The target is a DUF4160 domain-containing protein from the Bacteroidota/Chlorobiota group.

Target sequence: MPTILLILGWRLFFYANEGNEPIHIHARKAEMECKYWLDTDTFDVKEAFTSNMNQQSKKEIKKIIYEHFDYIVSEWSKFFKK

Starting minibinder: NLSPAERRRELRDFELLVMRRMIKYLRMVARARGGPPPRALLERAQAKMRAIIPEIQSPEAVELYEQFEREFM

A model of the two together, with the target as the first chain:
């Protein structure tokens, strides 16, 4: 379960068994957890699920994902050899 | 709760971030390919940026769009 980024208390990571899914990122901070799709065709970050998160924490993680969009896509390709 | 002015500023800052990172992403795609990004991707990026500009009415958004056009279109 490789950690891709550690930022502002968020740990962003992939699960090794999810390489057949569309590009996405998991994130955790304390009891908060989430999964977001990165749509590289439309440059959108779309919620797959969130748990124990409010509107402000959702805004925070989406901003982090957009700020690192290219890096996350690059790391996905490297990790899953795509 | 944000005031209406604070909400407008927050939206503007977020959408400017999206535009800047879209350009950065397109540069990465170009580097990885050794050539321009796929035309379909450029057209979708163009459409997204064009939709953002009237929403936030910011000179910075216009400048970013012109940069996108010069570099990719």
């Amino acid at each position: 379960m490789p950690t891709i980024l550690l930022i502002l208390g968020w740990r962003l990571f992939f699960y090794a068994n999810e390489g057949n899914e569309p590009i996405h990122i998991h994130a955790r901070k304390a009891e908060m957890e989430c999964k977001y799709w990165l749509d590289t065709d439309t440059f959108d970050v779309k919620e797959a699920f969130t748990s124990n998160m409010n509107q402000q924490s959702k805004k925070e993680i989406k901003k982090i994902i957009y700020e690192h969009f290219d890096y996350i896509v690059s790391e996905w390709s490297k990790f899953f050899k795509k | 709760n944000l005031s209406p002015a604070e909400r407008r500023r927050e939206l503007r800052d977020f959408e400017l971030l999206v535009m800047r990172r879209m350009i950065k992403y397109l540069r990465m795609v170009a580097r990885a390919r050794g050539g321009p990004p796929p035309r379909a991707l450029l057209e979708r990026a163009q459409a997204k940026m064009r939709a953002i500009i009237p929403e936030i009415q910011s000179p910075e958004a216009v400048e970013l769009y012109e940069q996108f056009e010069r570099e990719f279109m």

Every gain, loss and tie described here, like every structure, is computed rather than measured.

What would you expect from serine in place of the binder's Val18, a first-helix residue that rests against the target's Phe43 and Tyr66? Expect much weaker binding than the starting design, which remains the current lead. The mutant cannot be placed reliably on the target. A small polar side chain is probably a poor substitute for valine's greasy surface beside aromatic rings.

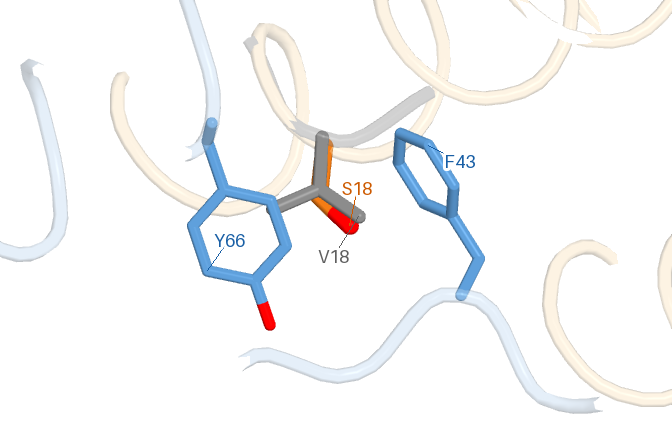
Serine (orange) in place of Val18 (gray), overlaid on the earlier design's pose, with the target's Phe43 and Tyr66 in blue. The close-ups each come from a single predicted structure, whose polar contacts are dashed; a bond that most other predictions lack is treated as absent in the text.

Does binding rise, fall or hold with tyrosine in place of Arg44, which reaches from the second helix to form a salt bridge and a backbone hydrogen bond with the target's Asp41? It is predicted to fall sharply. The tyrosine lies against the target's Thr42 instead, and the binder's Leu41 also leaves Asp41. New backbone hydrogen bonds appear elsewhere, but apparently cannot make up for letting go of that loop residue.

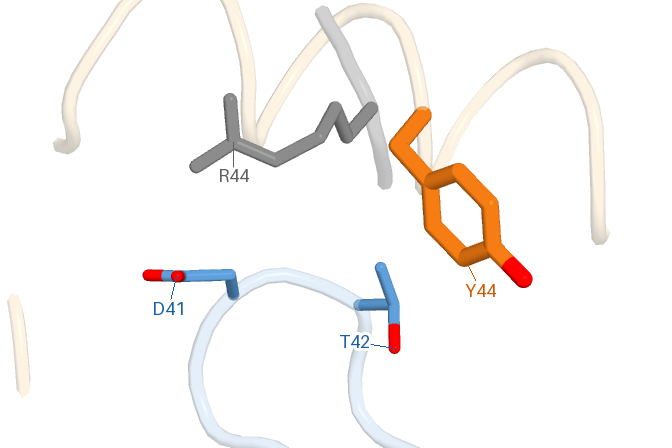
Tyrosine in place of Arg44, with the target's Asp41 and Thr42.

The binder's Met22, in the first helix, touches the target's Phe43. Does tryptophan in its place bind more tightly? No, predicted binding is far weaker, and no trustworthy bound arrangement emerges. The rigid indole may be too bulky for a space that flexible methionine fits.

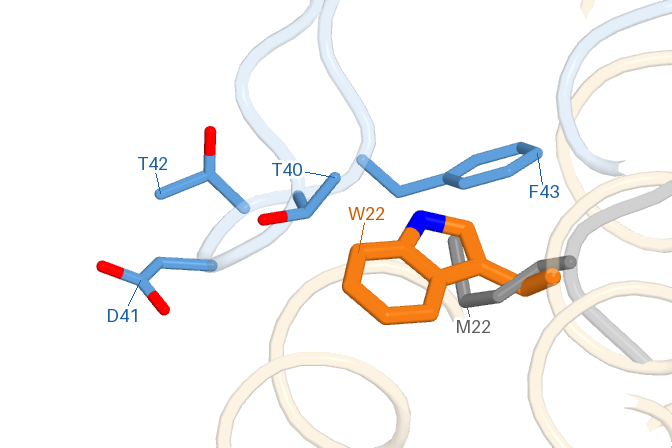
Tryptophan in place of Met22, overlaid on the earlier pose, with the target's Thr40, Asp41, Thr42 and Phe43.

Is it true that tyrosine in place of both Val18 and Arg44 weakens binding? The valine meets the target's Phe43 and Tyr66, while the arginine holds its Asp41. True, and the predicted loss is large, with the binding position left uncertain. Tyrosine at 44 is already damaging alone, so this says little about tyrosine at 18.

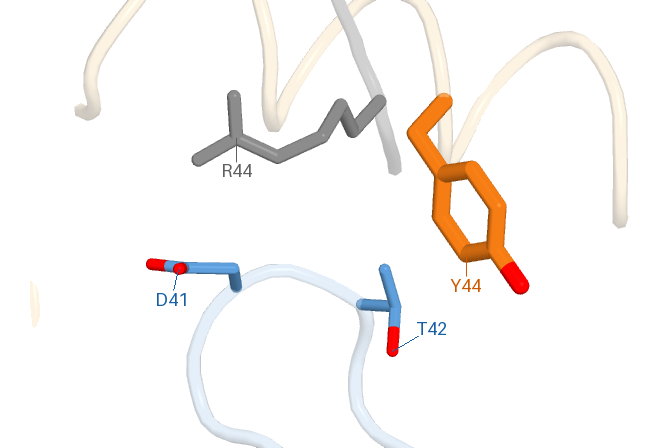
Tyrosine in place of Arg44 in the double mutant, with the target's Asp41 and Thr42.

Is tryptophan in place of Arg21 worth a try? This first-helix arginine lies across the target's Phe43, Tyr66 and Glu67, hydrogen bonding to the Glu67 backbone. Not for binding, since little change is expected, and the current lead stays. The tryptophan keeps Phe43 and Tyr66 and trades Glu67 for the target's Phe69. Neighboring binder residues both gain and lose contacts, so the changes may simply cancel.

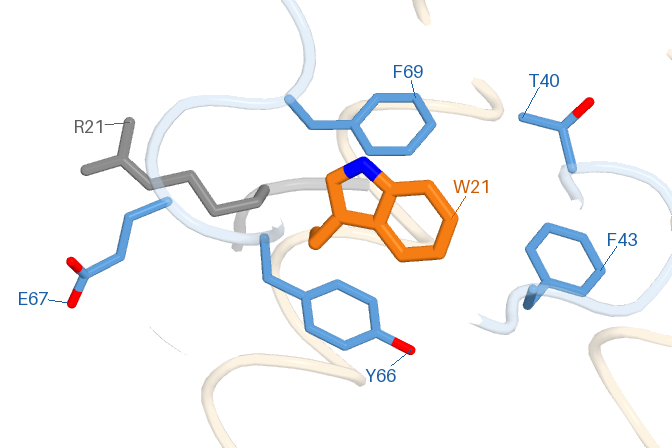
Tryptophan in place of Arg21, with the target's Thr40, Phe43, Tyr66, Glu67 and Phe69.

Should you prioritize lysine in place of both Arg44, the partner of the target's Asp41, and Gln57, a loop residue with no lasting target contact? There is no particular reason to: predicted binding is about the same, and neither mutation is kept. Lys44 still touches Asp41, without the salt bridge or hydrogen bond, and Lys57 stays out of the interface. Those particular bonds seem dispensable when a flexible, positive side chain remains.

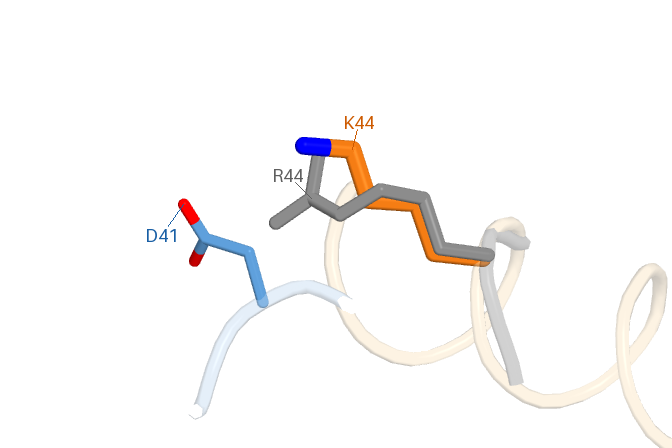
Lysine in place of Arg44, with the target's Asp41.

What happens with tyrosine in place of Glu10 and lysine in place of Val18? The first-helix glutamate forms a salt bridge with the target's Lys59, and the valine sits against its Phe43 and Tyr66. Expect a large drop in binding. The model finds no convincing placement. Burying a charge at 18 and losing the salt bridge are both plausible costs, but this mutant cannot separate them.

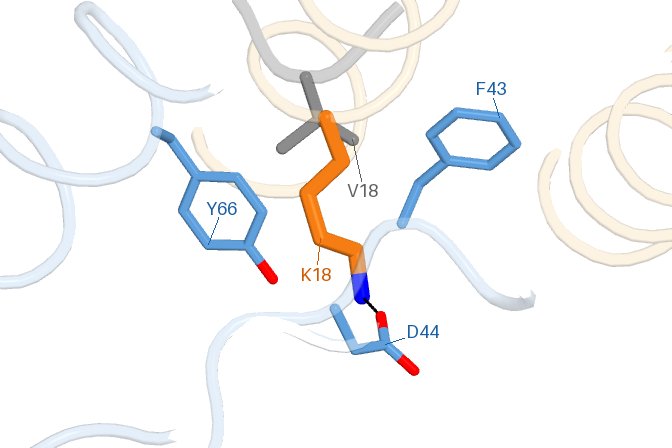
Lysine in place of Val18, with the target's Phe43, Asp44 and Tyr66.

Is binding increased, decreased or unchanged by valine in place of Lys48, a second-helix residue that leans on the target's Phe43 and pairs with its Asp44? Greatly decreased, according to the prediction, with no dependable structure to inspect. Lysine offers a long hydrocarbon stem for the ring and a positive tip for the acid, and short, neutral valine probably serves neither.

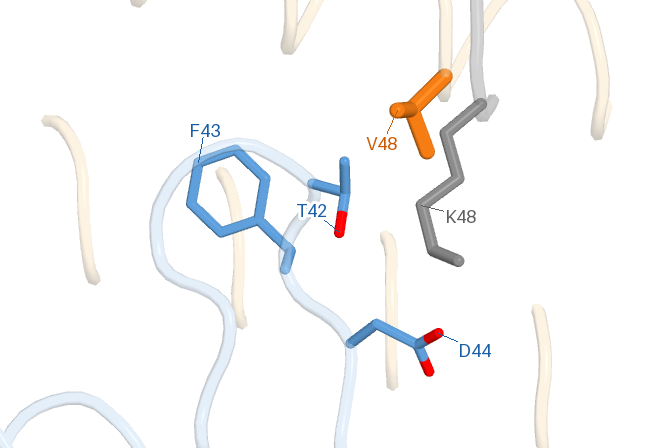
Valine in place of Lys48, with the target's Thr42, Phe43 and Asp44.

The binder's Tyr25 extends from the first helix to the target's Thr40, Phe43, Phe69, Asp70 and Val73. Does leucine in its place tighten binding? No, modelled binding is far weaker, and the binder's position becomes unclear. Leucine is hydrophobic too, but likely lacks the reach and flat face to span this patch.

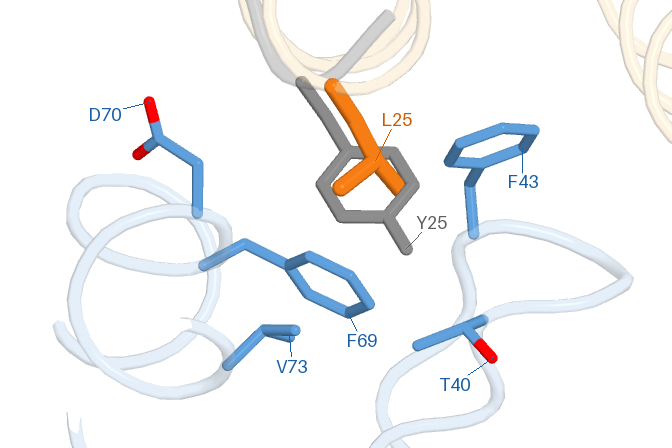
Leucine in place of Tyr25, with the target's Thr40, Phe43, Phe69, Asp70 and Val73.

Serine in place of Leu17 plus phenylalanine in place of Met22 loosens binding: true or false? In the first helix, the leucine contacts the target's Lys63 and Glu67, and the methionine its Phe43. True, by a wide predicted margin, and the complex has no reliable geometry. Serine may give up useful packing, or phenylalanine may crowd its site, or both.

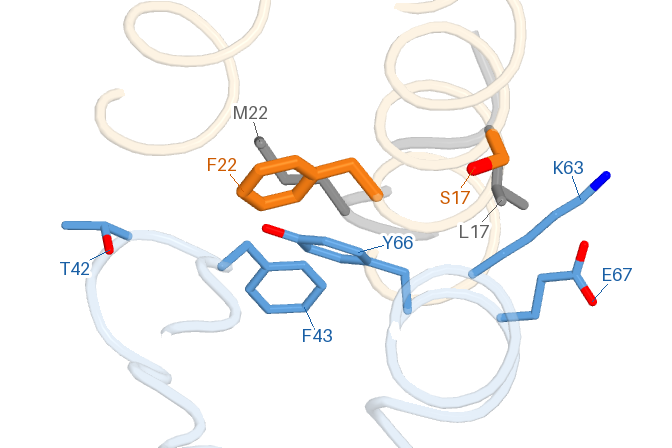
Serine in place of Leu17 and phenylalanine in place of Met22, with the target's Thr42, Phe43, Lys63, Tyr66 and Glu67.

Would serine in place of Lys24 and phenylalanine in place of Tyr25 pay off? The lysine forms a salt bridge with the target's Asp70, beside the patch that the tyrosine covers. Probably not, as binding is predicted to fall. Phe25 keeps all of tyrosine's packing partners, Ser24 hydrogen bonds to Asp70, and the binder's Arg21 takes over the salt bridge. The cost could lie in losing lysine's packing or tyrosine's hydroxyl.

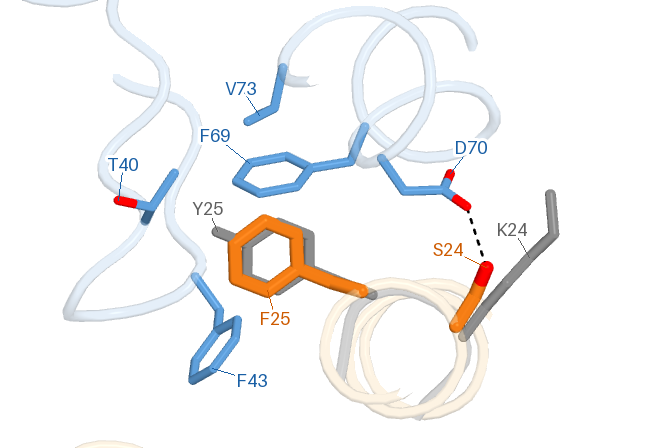
Serine in place of Lys24 and phenylalanine in place of Tyr25, with the target's Thr40, Phe43, Phe69, Asp70 and Val73.

Does leucine in place of Tyr65, a third-helix residue with no persistent target contact, deserve priority? Yes, predicted binding rises, and this mutant becomes the current lead. Leu65 does not engage the target either, so direct contacts do not explain the gain. One possibility is that it alters how the binder's helices sit together.

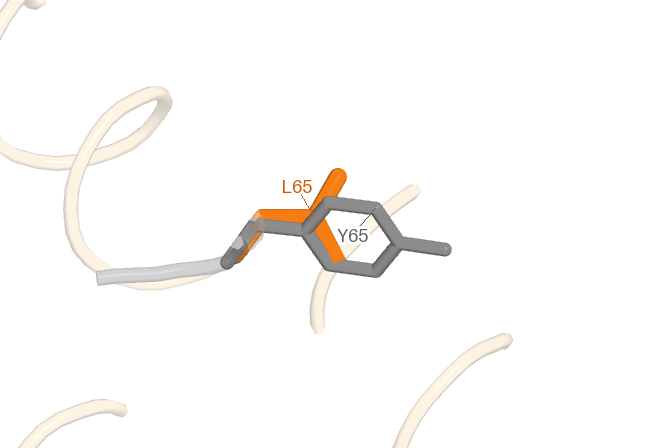
Leucine in place of Tyr65, with no target residue near enough to draw.

With Leu65 carried forward, what would you expect from glutamate in place of Gln57, the binder loop residue outside the interface? Expect roughly unchanged binding, so the current lead stands. The glutamate finds no steady partner on the target, and its charge is presumably too remote to matter.

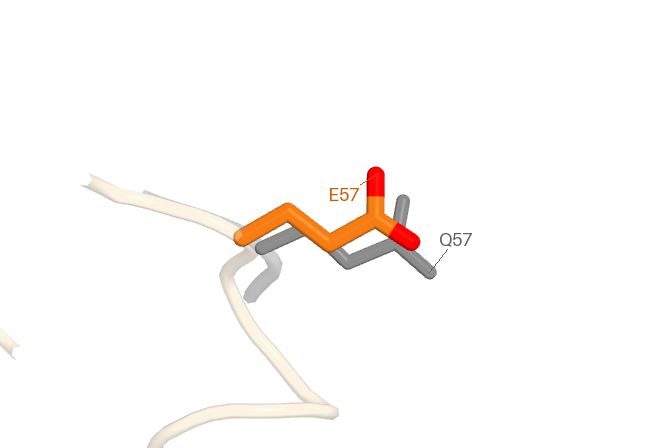
Glutamate in place of Gln57, with no target residue near enough to draw.

How would you classify methionine in place of Phe68, another third-helix residue without a stable target contact: gain, loss or tie? A predicted loss. Methionine makes no such contact either, leaving the interface with no explanation to offer. The aromatic ring may help support the binder's own fold.

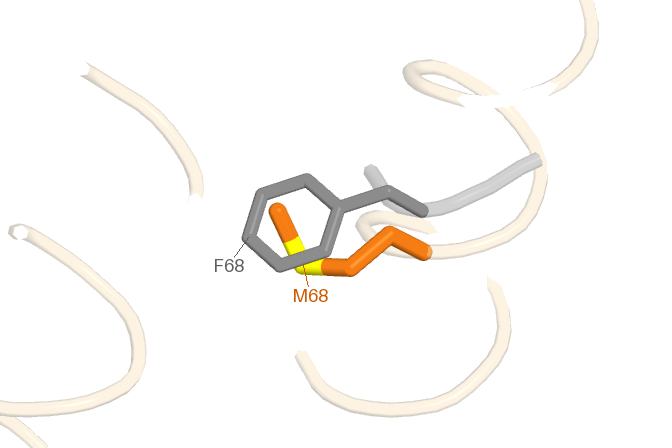
Methionine in place of Phe68, with no target residue close enough to show.

Does lysine in place of Arg44, on its own, bind more tightly than the current lead, where the arginine touches the target's Asp41 and hydrogen bonds to its backbone? No, computed binding is essentially unchanged, and arginine stays. The lysine only grazes Asp41, while the binder's Glu10 gains packing against the target's Lys59. As before, a long positive side chain seems to suffice beside this acidic loop residue.

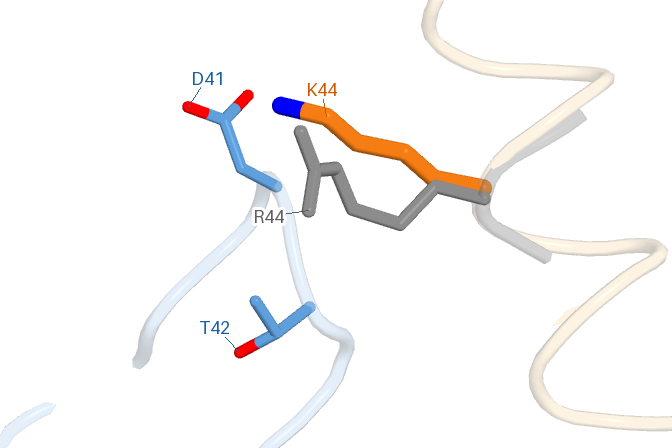
Lysine in place of Arg44 as a single mutation, with the target's Asp41.

Is it true that leucine in place of Glu55, a second-helix residue with no regular target partner, weakens binding? False: predicted binding is roughly equal, and the mutation is not kept. Leucine also stays clear of the interface, which probably explains why removing the charge matters so little.

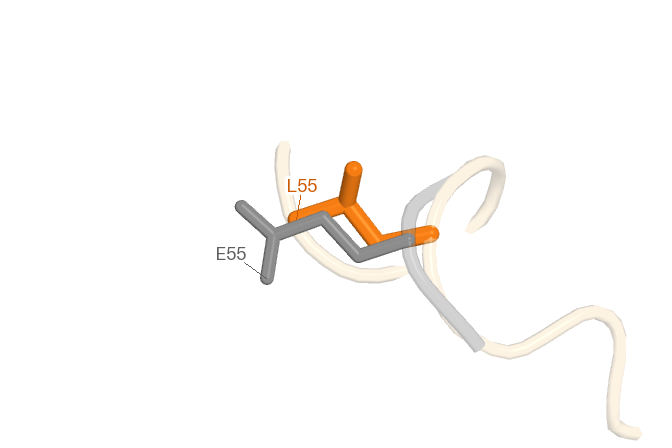
Leucine in place of Glu55, with no target residue close enough to show.

Is it worth putting valine in place of Phe14 and glutamine in place of Tyr25? Both rings belong to the first helix, Phe14 meeting the target's Tyr66 and Tyr25 covering the patch around its Phe43 and Phe69. Probably not, because binding is predicted to fall steeply. No well-defined complex results. Losing aromatic surface is the likely cause, though the blame cannot be divided between the mutations.

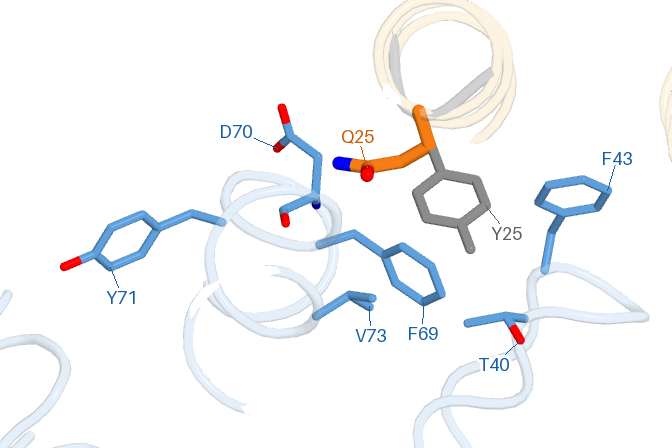
Glutamine in place of Tyr25, overlaid on the earlier pose, with the target's Thr40, Phe43, Phe69, Asp70, Tyr71 and Val73.

Should leucine in place of Glu10, with isoleucine in place of Leu41, move up your list? The glutamate pairs with the target's Lys59, and the second-helix leucine rests on its Asp41 and Phe43. No, move it down, since predicted binding is far weaker. Leu10 has no steady contact, Ile41 merely brushes the target's Thr40 and Asp41, and the binder's Arg44 stops packing against Asp41. The missing salt bridge and isoleucine's different branching could each contribute.

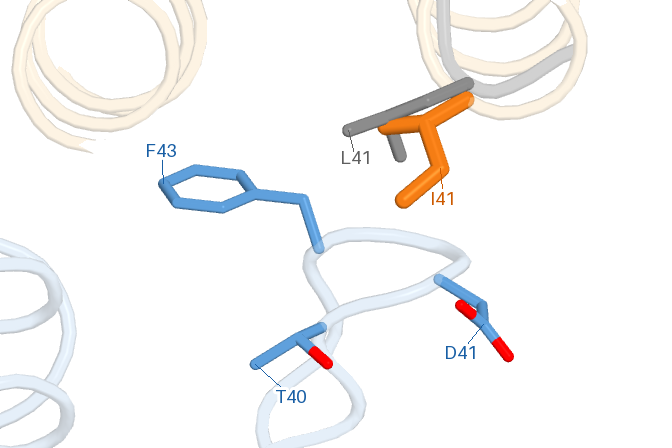
Isoleucine in place of Leu41, with the target's Thr40, Asp41 and Phe43.

What would you expect from serine in place of Arg21 together with arginine in place of Ala32? In the current lead, Arg21 touches the target's Tyr66 and Glu67 and bonds to the Glu67 backbone, while Ala32, farther along the first helix, has no steady contact. Expect stronger binding, which makes this the current lead. Ser21 nestles against Tyr66 and hydrogen bonds to its backbone, and Arg32 hydrogen bonds to the target's Ser77. The binder's Lys24 and Lys48 gain bonds to the backbone of the target's Glu67 and Thr42, respectively, though its Leu41 leaves the target's Asp41. Serine may let the helix settle closer while arginine extends the interface, but neither is tested alone.

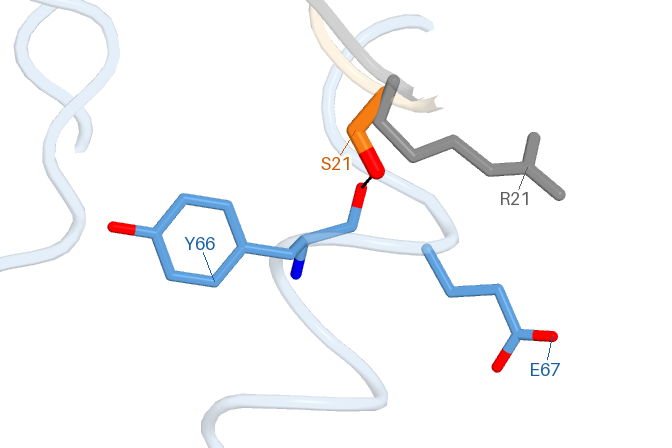
Serine in place of Arg21, with the target's Tyr66 and Glu67.

The best design overall carries serine in place of Arg21, arginine in place of Ala32 and leucine in place of Tyr65. It is predicted to bind far better than the starting design, through a confidently modelled interface.

Final sequence: NLSPAERRRELRDFELLVMRSMIKYLRMVARRRGGPPPRALLERAQAKMRAIIPEIQSPEAVELLEQFEREFM

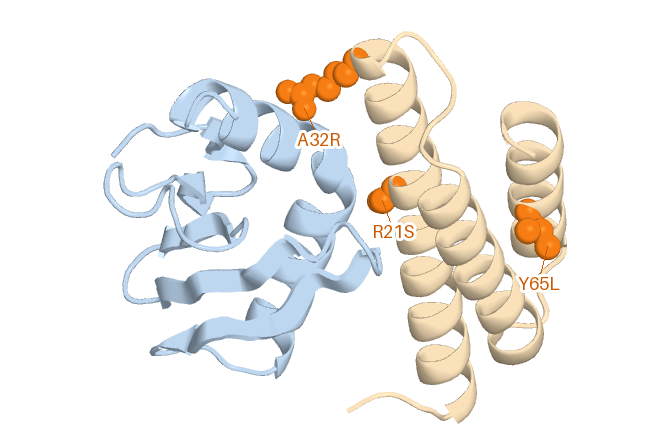
The whole final complex, with the target pale blue, the binder pale orange and the side chains that differ from the start as orange spheres.

So what does this target want from a binder? The predictions favor a helix that covers the target's aromatic Phe43, Tyr66 and Phe69 with well-fitted hydrophobic side chains. On the binder, that means an aromatic ring at 25, with tyrosine the best supported, compact valine at 18 and flexible methionine at 22. Phe14 and Leu17 complete this face, although they are changed only alongside other mutations.

Around that center, the predictions favor complementary charges: the binder's Lys48 against the target's Asp44, and arginine or lysine at binder position 44 near the target's Asp41. Pairing the binder's Glu10 and Lys24 with the target's Lys59 and Asp70 also looks worth keeping, on the weaker evidence of double mutants. Ser21 and Arg32 are favored as a pair, and away from the interface the binder fares better with leucine at 65 and with Phe68 retained.

The binder changes to avoid, by the same predictions, are a polar residue at 18, a bulky ring at 22, a nonaromatic residue at 25, tyrosine at 44 and a short, uncharged side chain at 48.